# Mutations in a minibinder against a HigB family toxin

The target is a type II toxin-antitoxin system HigB family toxin from Alphaproteobacteria.

Target sequence: MGTCCLRSCVRSLAPSVERWYALVKAANWTSTGDVQKAAPRAKVLNSERVRFEIAGGDFRLVAAFDFRRQIAFVKFVGTHAEYDRIDALTVSHF

Starting binder: ESNEKKVDKYLKLALNASPKDQIRLAKKLHEYTVKDAKELGYDDDVLKEIEKRWNSFKEVAKNPKDKNYLLKLMKQIFAMFVVFMRRKNQ

Folding the sequences together gives this model.
Amino acid sequence: MGTCCLRSCVRSLAPSVERWYALVKAANWTSTGDVQKAAPRAKVLNSERVRFEIAGGDFRLVAAFDFRRQIAFVKFVGTHAEYDRIDALTVSHF
Amino acid sequence: ESNEKKVDKYLKLALNASPKDQIRLAKKLHEYTVKDAKELGYDDDVLKEIEKRWNSFKEVAKNPKDKNYLLKLMKQIFAMFVVFMRRKNQ
């Protein structure tokens, strides 16, 4: 598990991100509490930010939700190890 | 076909394409994301955020010799996911 083939890891990531996108797009969420109920493995970080597990837990996605406007922005996507090195409350890699 | 369905289409195509095709497909994704946002009535600050993410993609695309180019392009395509959560204004 030390050096993963980047192409193999990236390939497993696409379907998981597509599923995440479909979930969020179809959602009727008005708070992070709603997000947590719908995605029990997700972790609410604050009133607008939620961390999701994707690709079987190998990757983390941080989204910032604007519930008033009903829009979500991706703020971070990375491996579990990369996630451990950032501040999820403030990260804006995008 | 609606702007929403065009966004869904180009997102899937871009995620699964080779790097050469990803640039063209990401441009289409951006164009339809802007159209969808305008149709939904989002204001200029949302449109500016969408444009910022497209500019970031373009910056990554300028460096095809980067050893991590494919991964960086893929991550930037994910970042272009400005997800409009489906609600009628109610």
């Amino acid at each position: 598990m030390g050096t993963c083939c980047l192409r193999s890891c990236v390939r497993s990531l696409a379907p998981s991100v597509e599923r995440w996108y479909a979930l969020v797009k179809a959602a009727n969420w008005t708070s992070t509490g709603d997000v947590q109920k719908a995605a029990p493995r997700a972790k609410v970080l604050n009133s607008e930010r939620v961390r999701f597990e994707i690709a079987g837990g190998d990757f983390r996605l941080v989204a910032a939700f604007d519930f008033r406007r009903q829009i979500a922005f991706v703020k971070f996507v990375g491996t579990h190890a990369e996630y451990d090195r950032i501040d999820a409350l403030t990260v804006s890699h995008f | 076909e609606s702007n929403e369905k065009k966004v869904d289409k180009y997102l899937k195509l871009a995620l699964n394409a080779s790097p050469k095709d990803q640039i063209r497909l990401a441009k289409k994704l951006h164009e339809y994301t802007v159209k969808d946002a305008k149709e939904l009535g989002y204001d200029d600050d949302v449109l500016k955020e969408i444009e910022k993410r497209w500019n970031s993609f373009k910056e990554v695309a300028k460096n095809p010799k980067d050893k991590n180019y494919l991964l960086k392009l893929m991550k930037q395509i994910f970042a272009m996911f400005v997800v409009f959560m489906r609600r009628k204004n109610q």

Nothing here is measured in a laboratory: every structure and every outcome is a computed prediction.

## D8Y and D43Y

The first candidate replaces two aspartates in the starting template. Binder Asp8 hydrogen-bonds to target Tyr21 and pairs with Lys25, while binder Asp43 pairs with target Arg69. If both become tyrosine, binding is predicted to weaken. Tyr8 meets target Glu18 and Tyr21, but Tyr43 finds no steady partner. Losing two salt bridges probably outweighs the new packing.

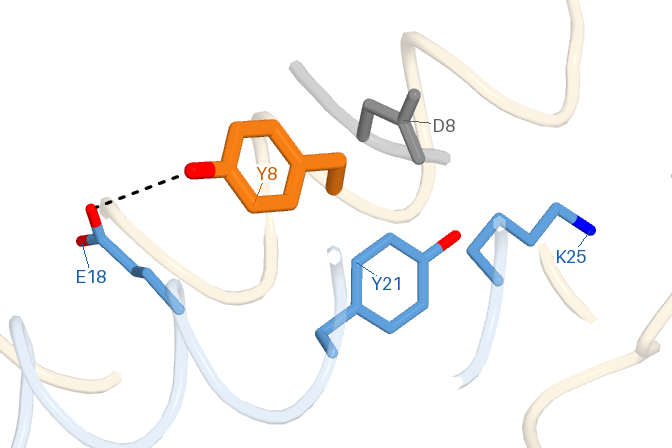
D8Y beside target Glu18, Tyr21 and Lys25, with the old side chain gray, the new one orange and target residues blue. Each close-up shows one of several predicted models, with close polar atoms joined by dashes; the description keeps to bonds found in a majority of the models.

## E49I, A79I and V83A

Binder Glu49 touches target Phe73, Ala79 touches target Phe94, and Val83 nestles among target Trp20, Tyr21, Val24 and Lys25. For this triple variant, predicted binding strength persists. Ile49 keeps its partner and Ile79 shifts to target His93. Ala83 packs less but retains its backbone hydrogen bond to target Ala72, so gains and losses may cancel.

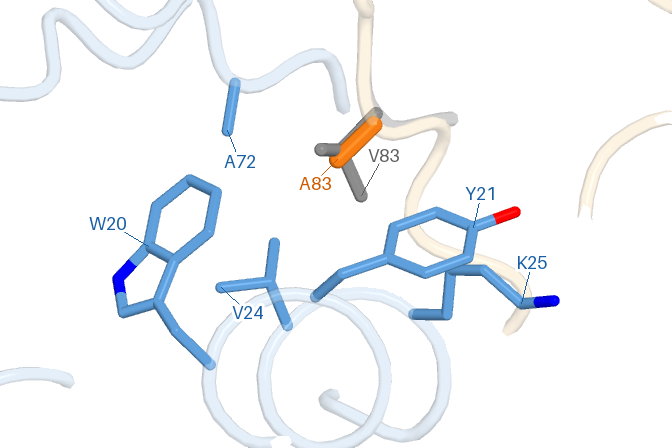
V83A with target Trp20, Tyr21, Val24, Lys25 and Ala72.

## D8F and R53W

Aromatic rings replace Asp8, the partner of target Tyr21 and Lys25, and Arg53, which contacts target Phe73, Phe94 and the Val74 backbone. Assessed computationally, the candidate performs like the template. Phe8 covers target Val17, Glu18 and Tyr21, and Trp53 keeps only Phe94. Added nonpolar contact may offset the lost polar bonds.

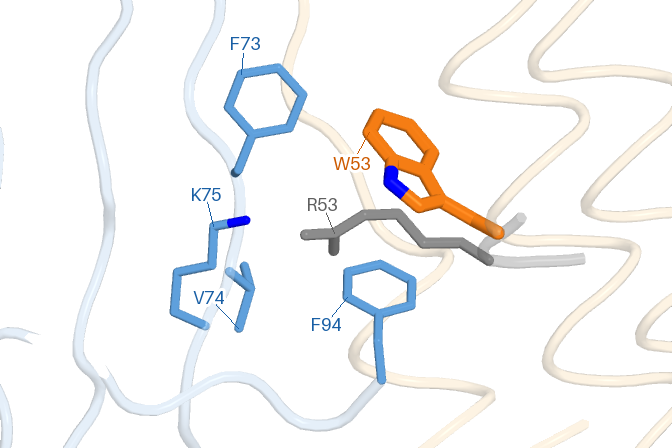
R53W with target Phe73, Val74, Lys75 and Phe94.

## K12L, Y42W and F78Y

Binder Lys12 grazes target Glu18, Tyr42 hydrogen-bonds to the target backbone at Arg69 and Gln70, and Phe78 rests against target Leu13, Val17 and Val77. The mutations render the binder less potent in the model. Leu12 contacts Glu18, Trp42 loses the hydrogen bonds, and Tyr78 brings a hydroxyl to the same nonpolar patch. Either aromatic change could be responsible.

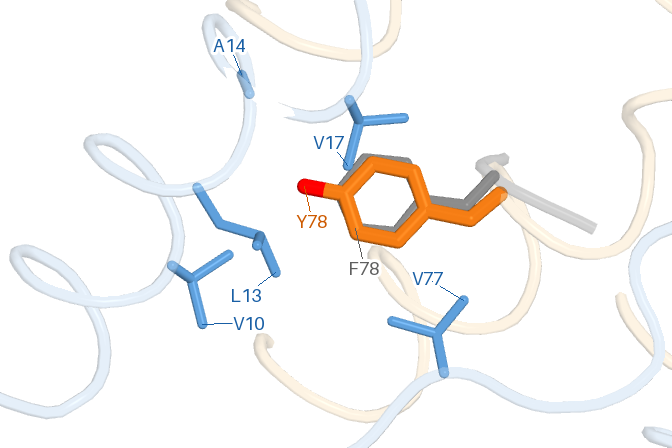
F78Y with target Val10, Leu13, Ala14, Val17 and Val77.

## R87E

Arg87, in the binder's tail, lies against target Gln70. With its charge reversed, affinity is expected to stay put. Glu87 moves to target Ala27 and Asn28, suggesting an adaptable position that needs no positive charge.

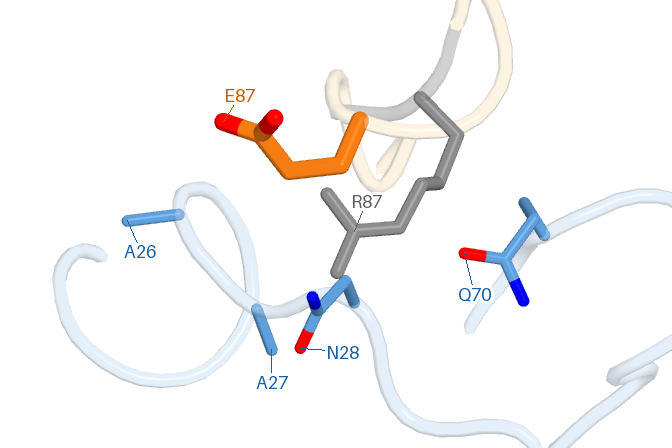
R87E with target Ala27, Asn28 and Gln70.

## L15R

Leu15, in the binder's first helix, leans on target Glu18. If arginine is introduced here, modelled binding weakens. Arg15 forms a salt bridge with Glu18 and touches target Ala14, but binder Asp8 and Leu11 lose interactions with target Tyr21, and binder Asn16 loses its bond to Glu18. The new ion pair apparently unsettles its neighbours.

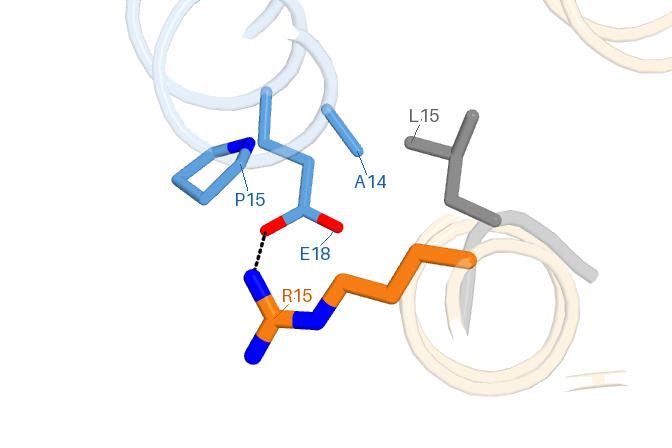
L15R with target Ala14, Pro15 and Glu18.

## K12R and L71F

Binder Lys12 only brushes target Glu18, as Leu71 does target Leu6 and Val10. For this variant, computed binding strength holds. Both larger residues settle onto those partners, while binder Phe81 leaves target Tyr21. Closer packing at these edges seems to offer little.

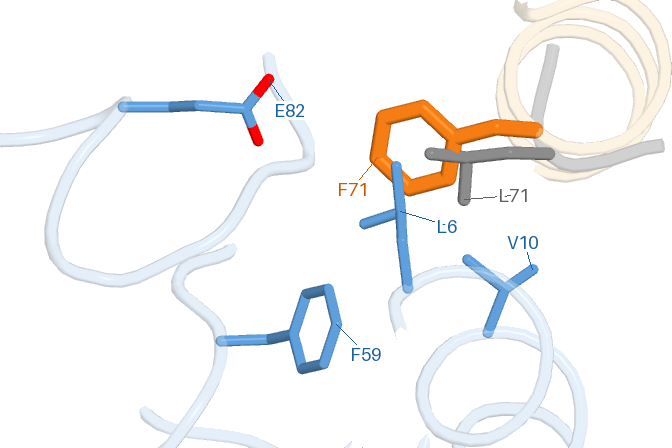
L71F with target Leu6, Val10, Phe59 and Glu82.

## L11I

Leu11, on the binder's first helix, sits against target Tyr21. On assessment, the isoleucine candidate is predicted to match the template. Ile11 preserves that contact, as might be expected of a similarly sized hydrophobic residue.

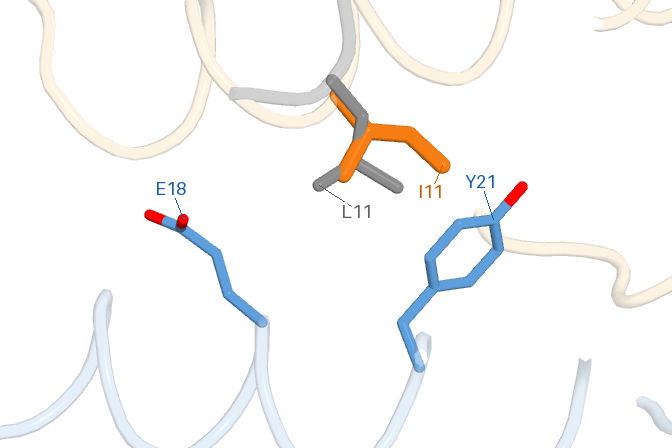
L11I with target Glu18 and Tyr21.

## L11M and L70F

Binder Leu11 and Leu70 contact target Tyr21 and Arg7, respectively. Replacing them leaves predicted potency neither higher nor lower. Met11 and Phe70 keep the same partners, so both sites appear to accept different nonpolar shapes.

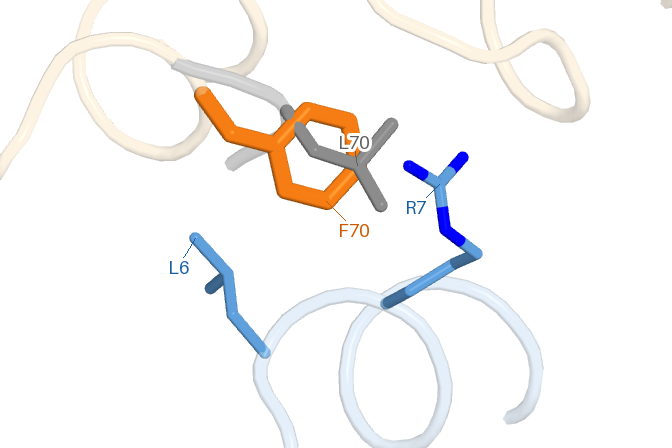
L70F with target Leu6 and Arg7.

## R53I and A79L

Arg53, in the binder's third helix, touches target Phe73, Val74 and Phe94 but lies near the like-charged Lys75. Ala79, in the fourth, touches Phe94. With both mutations, affinity is expected to increase, and this candidate becomes the template. Ile53 retains Phe73, while Leu79 reaches target Val74, Lys75 and His93. Fuller packing or reduced repulsion could explain the gain, but neither mutation is tested alone.

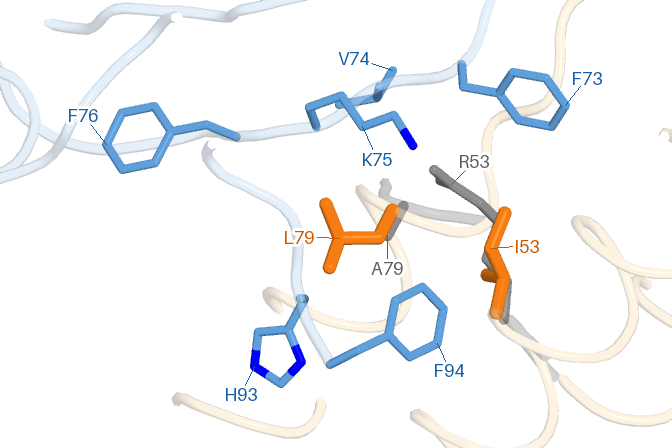
R53I and A79L with target Phe73, Val74, Lys75, His93 and Phe94.

## M85Y and K88G

Binder Met85 lies among target Val24, Phe65, Gln70 and Ile71, and Lys88 touches target Ala26. For this variant, modelled binding strength is maintained. Tyr85 keeps those partners and the backbone bond to Gln70, adding target Lys25, while Gly88 disengages. The site around position 85 seems roomy enough for a ring.

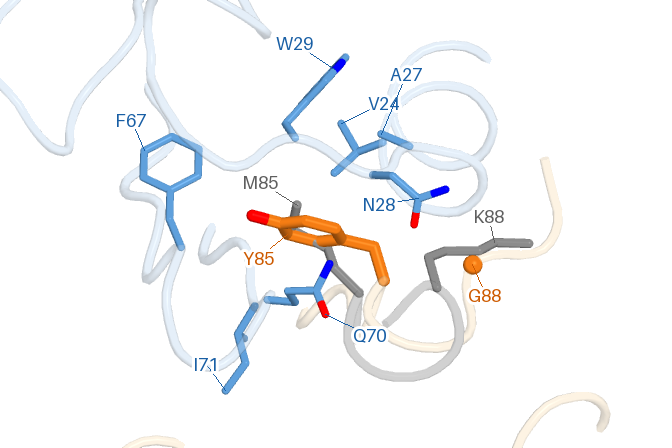
M85Y and K88G with target Val24, Trp29, Gln70 and Ile71.

## L70P and L71S

In the binder's fourth helix, Leu70 contacts target Arg7, partly through a backbone hydrogen bond, and Leu71 now touches target Leu6 and Val10. Assessed in the model, the candidate equals the template. Pro70 keeps the packing without the bond, and Ser71 keeps only Val10, suggesting that the lost interactions matter little.

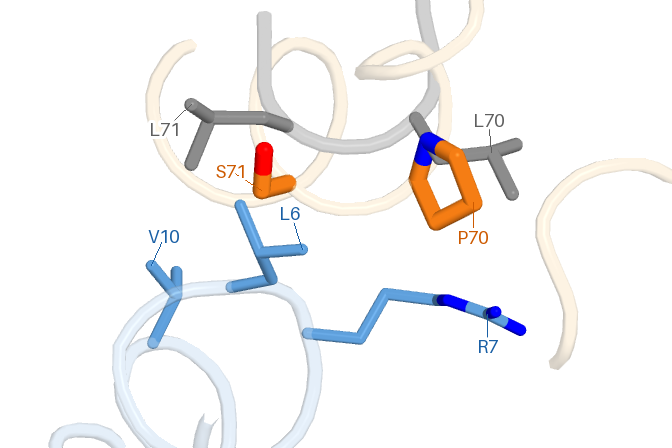
L70P and L71S with target Leu6, Arg7 and Val10.

## L71S

Made alone, this mutation removes the leucine from target Leu6 and Val10. It renders the binder neither more nor less potent in prediction. Ser71 has no lasting target contact, which supports a peripheral role for this position.

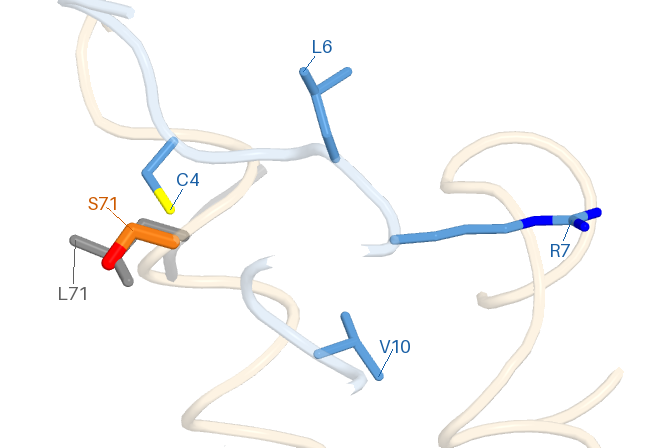
L71S with target Cys4, Leu6, Arg7 and Val10.

## F81I

Phe81, in the loop before the binder's strand, lies on target Val17 and Tyr21. With isoleucine there, predicted affinity increases, and the mutation joins the template. Ile81 keeps Tyr21 and trades Val17 for target Val74, while binder Ile53 gains target Phe94. The compact, branched side chain probably fits this space better than a ring.

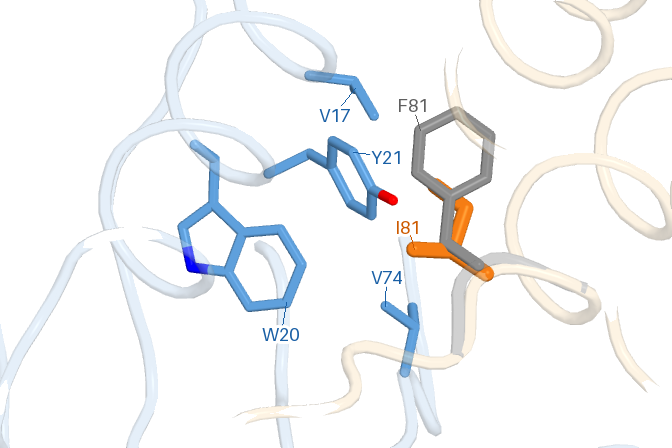
F81I with target Val17, Trp20, Tyr21 and Val74.

## M74E, L79A and M85P

Binder Met74 touches target Val10, Leu79 touches target Val74, Lys75 and His93, and Met85 occupies the site around target Val24 and Gln70. If all three are replaced, predicted binding stays about the same. Glu74 keeps Val10, Ala79 keeps only His93, and Pro85, lacking an amide hydrogen, touches Gln70 without the backbone bond. New contacts elsewhere, including a hydrogen bond from binder Lys75 to the backbone of target Val77, do not clearly explain this tolerance.

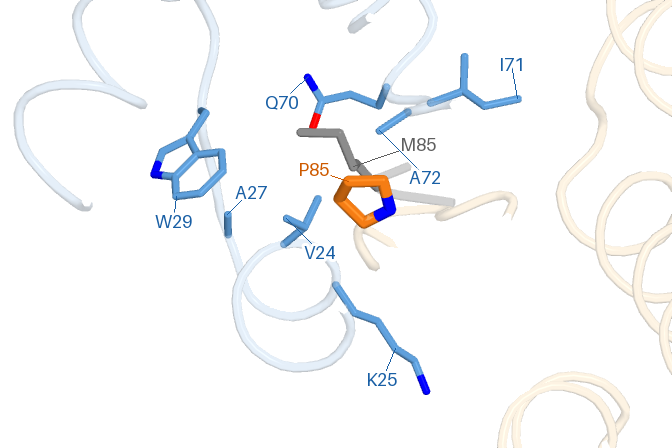
M85P with target Val24, Trp29, Gln70 and Ile71.

## L11F and Y42Q

Binder Leu11 touches target Tyr21, while Tyr42 lies against target Arg69 and Ile71 and hydrogen-bonds to the nearby backbone. For this variant, computed binding strength shrinks. Phe11 adds target Val17 and Glu18, but Gln42 retains only Ile71. As with Trp42, the missing hydrogen bonds are a plausible cause, though neither change is isolated.

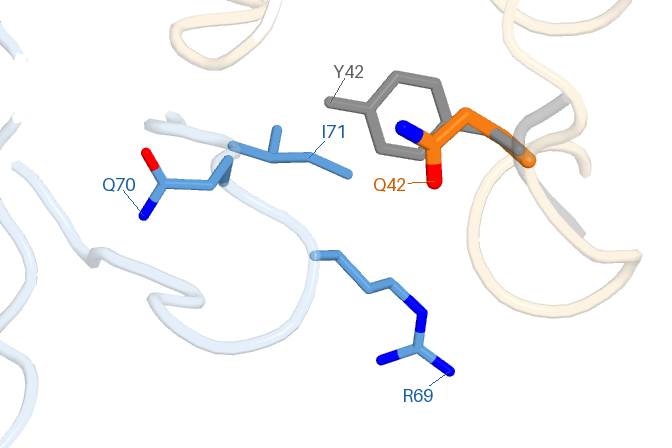
Y42Q with target Arg69, Gln70 and Ile71.

## I53R, F78I and R87A

Binder Ile53 touches target Phe73 and Phe94, Phe78 covers target Val10, Leu13, Val17 and Val77, and Arg87 now has no stable partner. On assessment, the candidate is predicted to outperform the template, and replaces it. Arg53 regains its bond to the backbone of target Val74, Ile78 holds the patch except Val10, and Ala87 meets target Asn28. The restored bond or a better aliphatic fit may help, but the contributions cannot be separated.

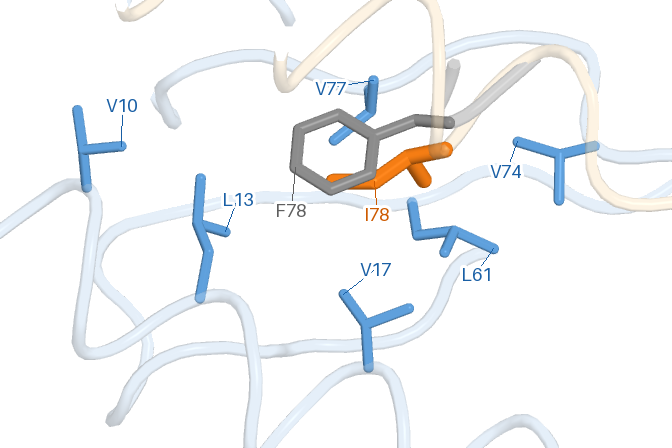
F78I with target Val10, Leu13, Val17 and Val77.

## D8E, R53I and L79Y

Binder Asp8 bonds to target Tyr21 and Lys25, Arg53 bonds to target Val74, and Leu79 spans target Val74 to Val77 and His93. The mutations leave modelled potency essentially unchanged. Glu8 and Ile53 pack without those polar bonds, while Tyr79 adds a hydrogen bond to the Val77 backbone, perhaps in compensation.

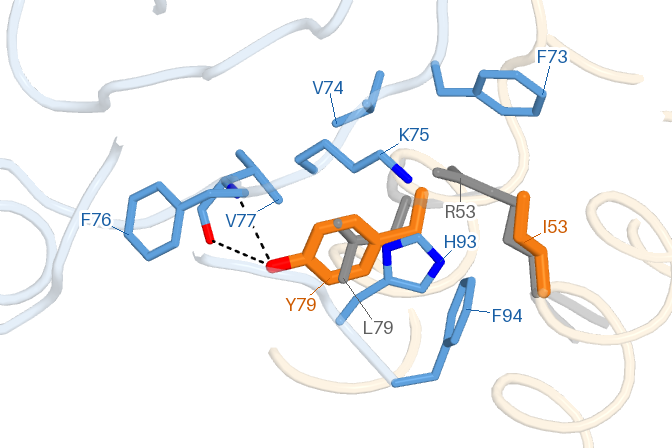
L79Y and R53I with target Phe73 to Val77, His93 and Phe94.

## The resulting design and what the target favors

The best design is the candidate made with I53R, F78I and R87A. It differs from the start by F78I, A79L, F81I and R87A, and is predicted to bind far better, with a confidently modelled interface.

Final binder: ESNEKKVDKYLKLALNASPKDQIRLAKKLHEYTVKDAKELGYDDDVLKEIEKRWNSFKEVAKNPKDKNYLLKLMKQIILMIVVFMRAKNQ

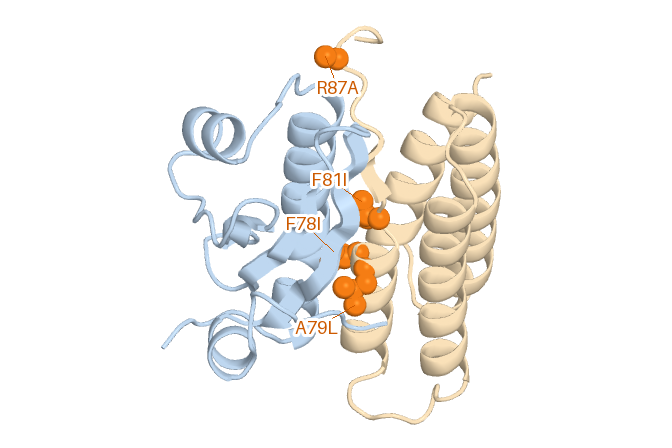
The final complex, with the target pale blue, the binder pale orange and side chains that differ from the start as orange spheres.

The predictions favor an aliphatic centre: binder Ile78 on target Leu13, Val17 and Val77, Leu79 along target Val74 to Val77, and Ile81 between target Tyr21 and Val74. Only the benefit of Ile81 is shown in isolation. Beside them, binder Val83 and Met85 supply packing and backbone bonds to target Ala72 and Gln70, although both tolerate replacement in the combinations tried.

Around this centre, the predictions favor keeping binder Tyr42 and acidic Asp43 and Asp45 at target Arg69, and nonpolar residues at binder positions 11 and 15 along the target helix bearing Tyr21. Binder positions 53, 70, 71 and 87 accept varied side chains. The predictions argue against arginine at 15 and, less certainly, against replacing Tyr42, placing tyrosine at 78, or removing the Asp8 and Asp43 salt bridges together.